Mutations in a minibinder against an Enterobacterales helix-turn-helix domain-containing protein

Target sequence: MLMSKAAYAKYCSVSRQTVYDWIAKGDVVMSGSKIDVEATERQRKGGDESGPEITTTDPQESRTLEMTWEEFWKAVQAGDNKTPPATNEEIQQCVRLAAGELNWSVEFLEDEGIYLDDGDAEHYVVRYDLKTNAGVAIGLIRQELRYSASLCPDDMAEWSQEGLNALAEWA

Starting binder, 69 residues: QTREERRRFFEEVREFLERKGFSEEVSRAYGEDYGEYAPAFQEFIREVAPDFVLAELENGYWYFLRRKR

Structure prediction before any mutation:
């Protein structure tokens, strides 16, 4: 199974920069410009793993969506023009959920400012009130999602229903 | 490089906007505000925050961006 670097970062729940660092160290098996996930996992596990005895930890109560990147991006767009959240706490949670789909970090500055860290760059969304700043922040995350989906449209990933809802644009 | 530094940057931007007469009503009329404030924000970057650039979304909203390297 081949993944782009962005898809692999999401698969591992790390930033893209972390994946670049792994590639530089030789910890990842490349096949051209993409990552050979099975070979990388074999390299990390030593290659003789049989089916492990898994003590299954109770899975989280799930709104997990298994979709390709392209399917997820289209599902986000289908939810556009949603009603905005009513309270500041709900607005902030919306930003956290949206950012969480791409493993971005979020911090709120006073009541209105939004700091986002995508692993490579820091984004200060600080010009407006909280609601407008949140729309800008979600727009930034949507642009990265759209771009990443264009690079790996057929790669499967796990997403959340809450993140899907958070990423839809407000009316 | 900490939470306090991020908060101070927010305060500096808000102090700058107040000095330039920024208001929410004018800000929500984006096009005119952006055109009026763009040179002033480039001055802010040169004098206070030289590691930053202005970045723009497709719809004309913008924010401050700094690469971590």

The site centred on a target strand running from Ala121 to Val126, which paired through its backbone with the binder's second strand. Target Tyr115, Tyr124 and acidic Glu107 faced the binder's first helix, while a target helix carrying Val136, Leu140 and Gln143 met the binder's strands. Target Asp117, Asp120 and Glu122 made one end of the site acidic, and a loop with Arg127 and Tyr128 formed the other.

All structures here were computed, and every verdict on binding came from a prediction about the interface, not from a measurement. Each mutant was made from the best design so far, called the template, and compared with it.

Q1S was predicted to bind better. At the binder's N-terminus, Gln1 had only grazed target Glu122, whereas Ser1 hydrogen bonded to Glu122 and Tyr115. A short hydroxyl side chain probably fitted this polar spot more easily, although binder Arg7 lost its salt bridge with target Glu110. The mutant became the template.

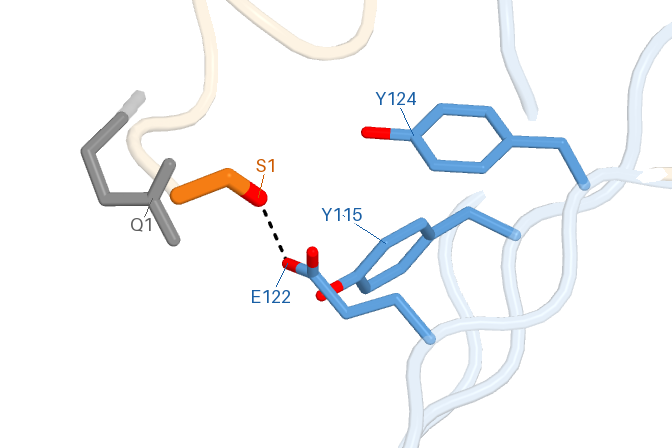
Q1S beside target Tyr115, Glu122 and Tyr124, with the old side chain gray, the new one orange and target residues blue. Dashes in these pictures mark polar contacts in a single prediction; the text counts only contacts that most of the models share.

E11R with S27K came out ahead in the prediction. In the first helix, binder Glu11 had sat near the like charge of target Glu110, and Arg11 now brushed Glu110 and Asp111. In the second helix, Ser27 had no stable contact in this template, while Lys27 just reached target Arg127 and Tyr128. Binder Arg7 regained its salt bridge, and Ser1 lost its bond to Tyr115. Relief of charge repulsion is a plausible reason, but neither mutation was tested alone. Both were kept.

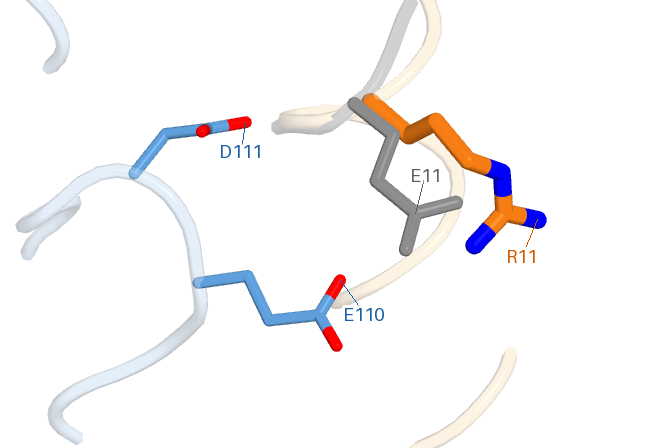
E11R with target Glu110 and Asp111.

R66Y left the modelled interaction about the same. Binder Arg66, in the second strand, had made a backbone hydrogen bond and a salt bridge with target Glu122. Tyr66 kept the backbone bond and lay against the glutamate, so packing may have made up for the lost charge pair. The template kept Arg66.

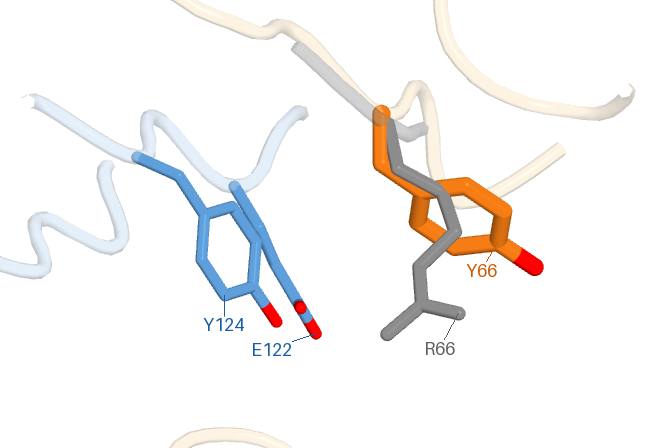
R66Y with target Glu122 and Tyr124.

With E32V and Y61N, the modelled interaction got stronger. Binder Glu32, in the third helix, had no lasting target contact, and Val32 only skimmed target Arg127. In the second strand, Tyr61 had rested against target Arg127 and Val136, while the smaller Asn61 kept just Val136. These contacts did not explain the gain. Both mutations were carried forward.

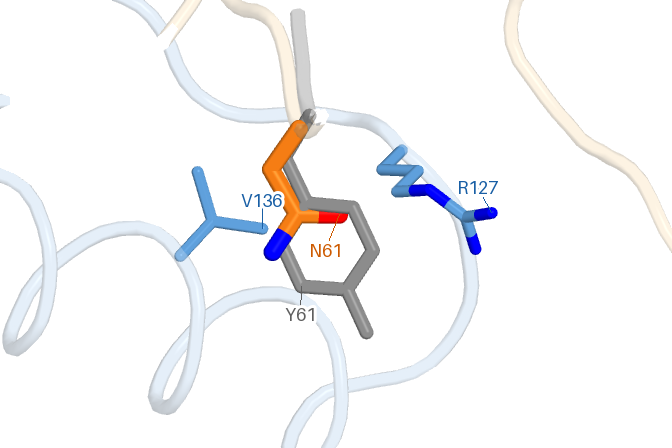
Y61N with target Arg127 and Val136.

A40V plus W62L was predicted to be helpful. Binder position 40, in the third helix, made no consistent target contact with either side chain. Trp62, in the second strand, had leaned on target Arg127, and Leu62 made only glancing contact with Arg127 and Val136. The pair may have changed the binder's own packing, but the contacts gave no clear reason. Both entered the template.

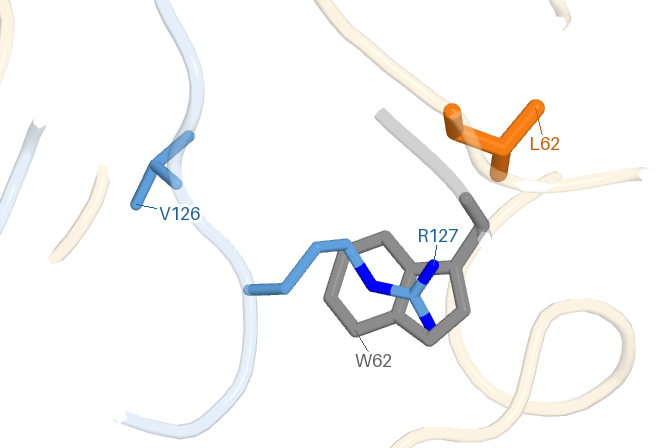
W62L with target Val126 and Arg127.

V32E, a reversion, was predicted to be harmless. Binder Val32 had by now settled against target Tyr128, and Glu32 gave up that contact at no evident cost. This suggests that Y61N mattered more in the earlier pair, though the background had since changed. Val32 stayed.

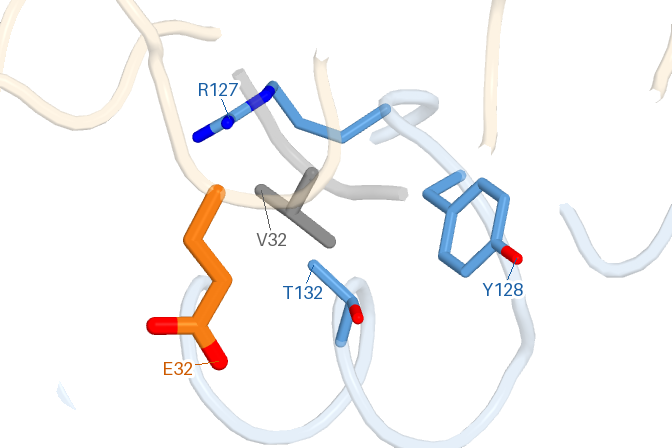
V32E with target Arg127, Tyr128 and Thr132.

S23L was expected to help. Binder Ser23, in the second helix, had no regular partner on the target, but Leu23 packed against Tyr128. Binder Leu17 also came to rest on that ring, and binder Tyr34 gained a hydrogen bond to the backbone of target Val126. Leucine offers an aromatic ring far more nonpolar surface than serine does, and it likely helped seat this side of the binder. The mutation was kept.

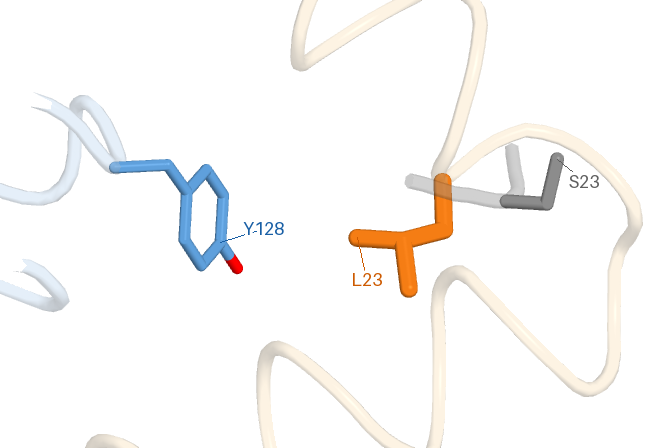
S23L with target Tyr128, the old binder laid onto the new pose.

K68N came out behind in the prediction. In the binder's C-terminal loop, Lys68 had stretched along target Asp117, Asp120, Ala121 and Glu122 and formed a salt bridge with Asp117. Asn68 kept the backbone bond to Asp120, but traded the salt bridge for a hydrogen bond and no longer packed against Glu122. The bond from binder Tyr34 also disappeared. This acidic patch seemed to prefer a long, positive side chain, and Lys68 remained.

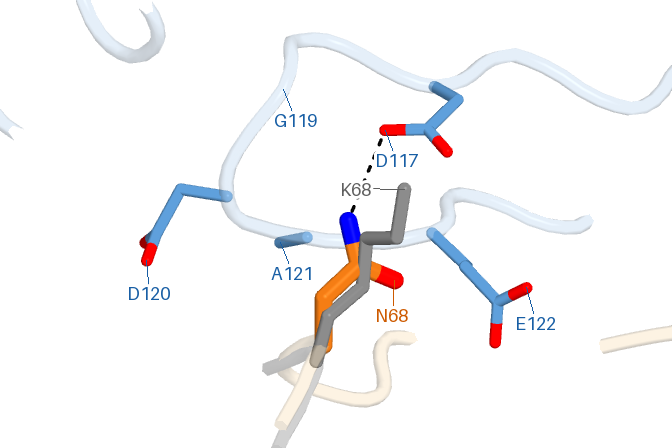
K68N with target Asp117, Asp120, Ala121 and Glu122.

R3M made no real difference to predicted binding. Binder Arg3, early in the first helix, had formed a salt bridge with target Glu107. Met3 simply packed there, and binder Arg6 lost its own bridge to Glu107, so these charge pairs appeared dispensable. The template was unchanged.

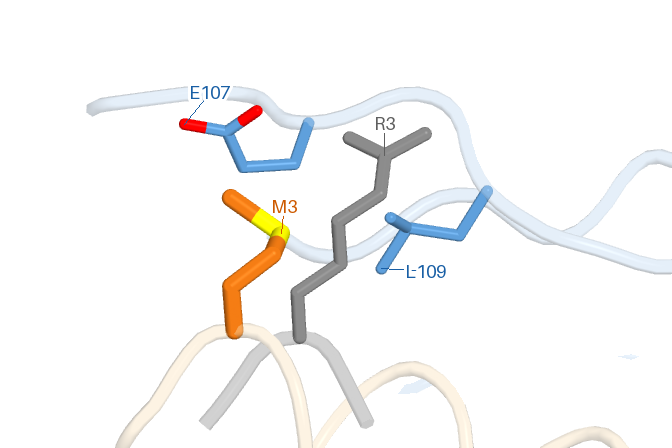
R3M with target Glu107 and Leu109.

R66K came out level in the prediction. Binder Lys66 preserved the backbone bond to target Glu122 but, despite its charge, not the salt bridge. As with tyrosine, losing that bridge seemed to cost little. Arg66 was retained.

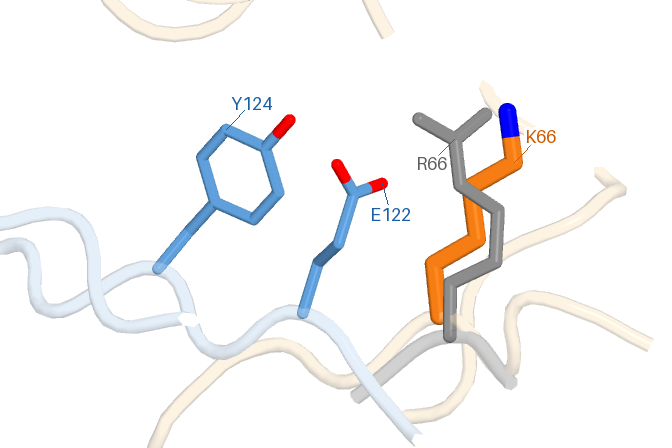
R66K with target Glu122 and Tyr124.

F9Y with L57M was predicted to bind far worse. In the first helix, binder Tyr9 lay against target Tyr124 as Phe9 had. In the first strand, Met57 kept leucine's contacts with target Val136, Gly139 and Leu140 but lost Gln143. Binder Val26 gained contact with target Arg127, while Leu17 and Leu23 came off Tyr128 and Tyr34 lost its bond to Val126. The added hydroxyl or the more flexible methionine could have shifted the binder. Neither was kept.

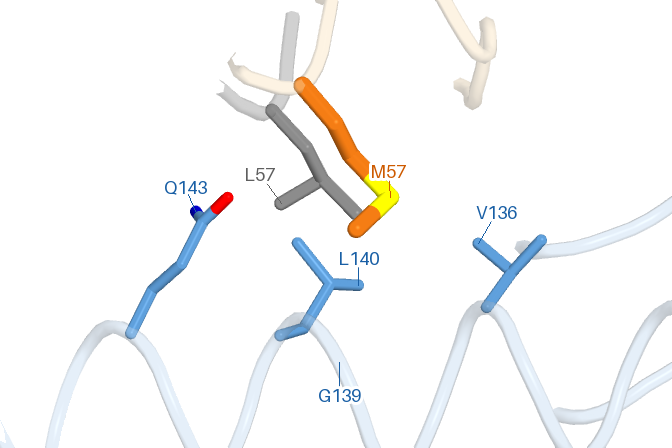
L57M with target Val136, Gly139, Leu140 and Gln143.

F52E made the modelled interaction much weaker. Binder Phe52, in a loop, had packed against target Tyr124, and with Glu52 the binder could not be placed reliably on the target. Replacing a ring with a negative charge probably broke up the aromatic cluster around Tyr124. Phe52 stayed.

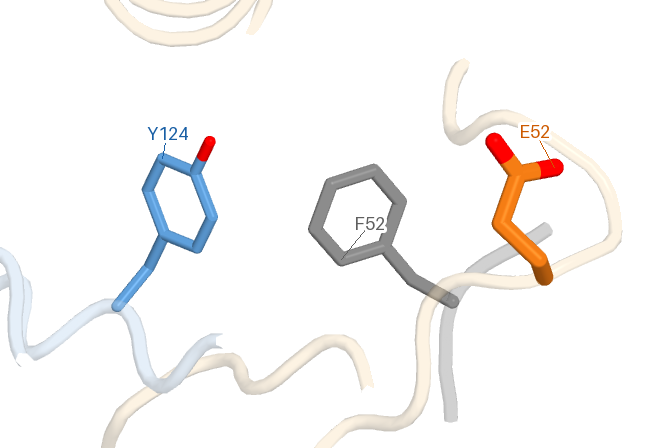
F52E with target Tyr124, the mutant laid onto the template's pose.

L17M together with Y63D fell far behind in the prediction. Binder Leu17, in the first helix, had touched target Tyr128, and Tyr63, in the second strand, had spanned target His123, Val125 and Leu140. The mutant gave no trustworthy binding arrangement. A short, charged aspartate would be a poor match for that largely nonpolar surface, although its effect could not be separated from that of L17M. Both were dropped.

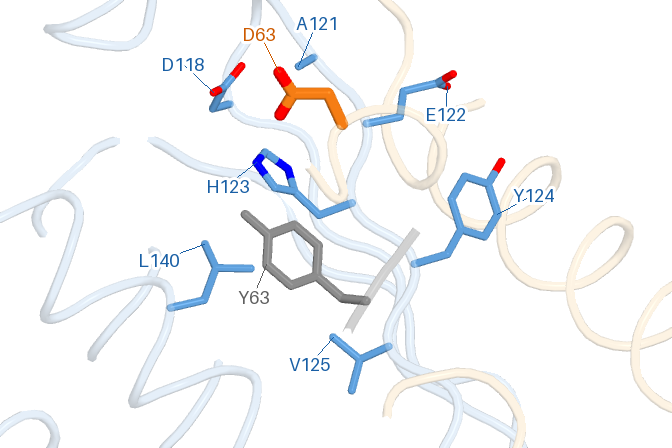
Y63D with target residues including His123, Val125 and Leu140, the mutant laid onto the template's pose.

F9Y with E58P was expected to hurt badly. Binder Phe9 had sat against target Tyr124. Glu58, in the loop between the binder's strands, had made a backbone hydrogen bond to target Gln143 and a salt bridge with Arg146. The mutant's placement was too uncertain to read new contacts. Proline lacks both the charge and a backbone NH and may have distorted the loop, but F9Y could also have contributed. The template stood.

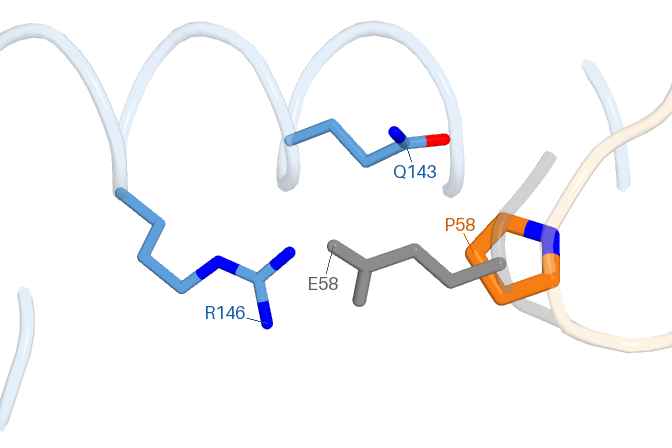
E58P with target Gln143 and Arg146.

R14K plus L65R was predicted to be very harmful. In the first helix, binder Arg14 had grazed target Tyr128, while Lys14 held no stable contact. In the second strand, Leu65 had packed against target His123, and Arg65 reached Ala121 as well. However, binder Leu17 and Leu23 left Tyr128, and the Tyr34 bond was lost. Either mutation might have unsettled the fit, and neither was adopted.

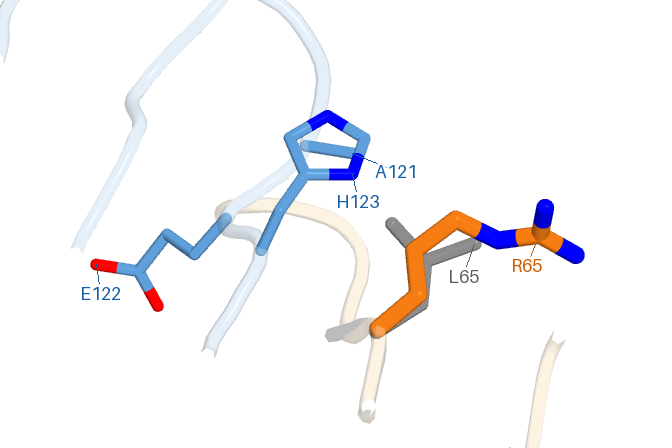
L65R with target Ala121, Glu122 and His123.

With R66A, the modelled interaction got far weaker. Binder Ala66 kept the backbone bond to target Glu122 and lost the salt bridge. Farther off, Leu17 and Leu23 lost target Tyr128, and Tyr34 switched its hydrogen bond from target Val126 to Arg127. Since tyrosine and lysine had given up the same bridge without penalty, the likelier cause was the loss of side-chain bulk. Arg66 stayed.

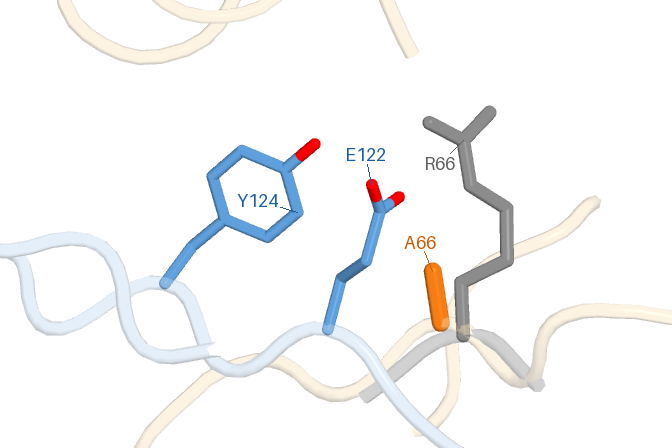
R66A with target Glu122 and Tyr124.

F9Y with N61G came out far behind in the prediction. Binder Tyr9 still met target Tyr124. Asn61 had, in this template, hydrogen bonded to target Arg127 and packed against Val136, whereas Gly61 scarcely reached Val136. The Leu17 contact and Tyr34 bond vanished too. Glycine may have loosened the strand, yet every mutant containing F9Y fared badly and F9Y was never tried alone, so the cause remained open. Neither mutation was kept.

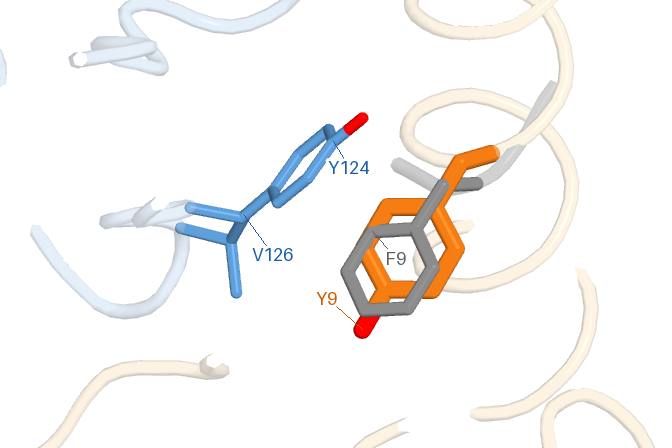
F9Y with target Tyr124 and Val126.

The best design overall was the template reached with S23L, carrying Q1S, E11R, S23L, S27K, E32V, A40V, Y61N and W62L. It was predicted to bind far better than the start, with a confidently modelled interface.

Final binder: STREERRRFFREVREFLERKGFLEEVKRAYGVDYGEYAPVFQEFIREVAPDFVLAELENGNLYFLRRKR

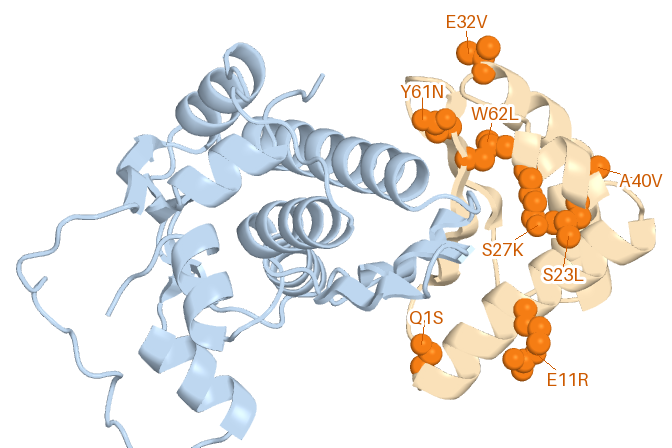
The whole final complex, with the target pale blue, the binder pale orange and side chains that differ from the start as orange spheres.

For this target, the predictions favored a binder whose backbone at positions 64, 66 and 68 paired with target Tyr124, Glu122 and Asp120, with nonpolar packing on either side. In the best design, binder Phe9, Phe10 and Phe52 surrounded target Tyr124, Tyr63 and Leu65 covered target His123, and Leu57 lay on the target helix, with Glu58 and Asn61 adding polar contacts nearby. Single mutations gave the clearest preferences: serine over glutamine at binder position 1, a hydrophobic leucine at 23 against target Tyr128, an aromatic ring over an acid at 52, a long or bulky side chain at 66, and a positive lysine at 68 facing target Asp117. Positive charge at 3 and 66 was optional, as was valine at 32.

The predictions disfavored glutamate at binder position 52, alanine at 66 and asparagine at 68. Evidence from paired mutations also argued, less directly, against charged residues at 63 and 65, proline at 58, glycine at 61, methionine at 57 and tyrosine at 9. Several large predicted losses came with lost packing on target Tyr128, even when the mutation lay elsewhere, so that contact is worth checking after any change.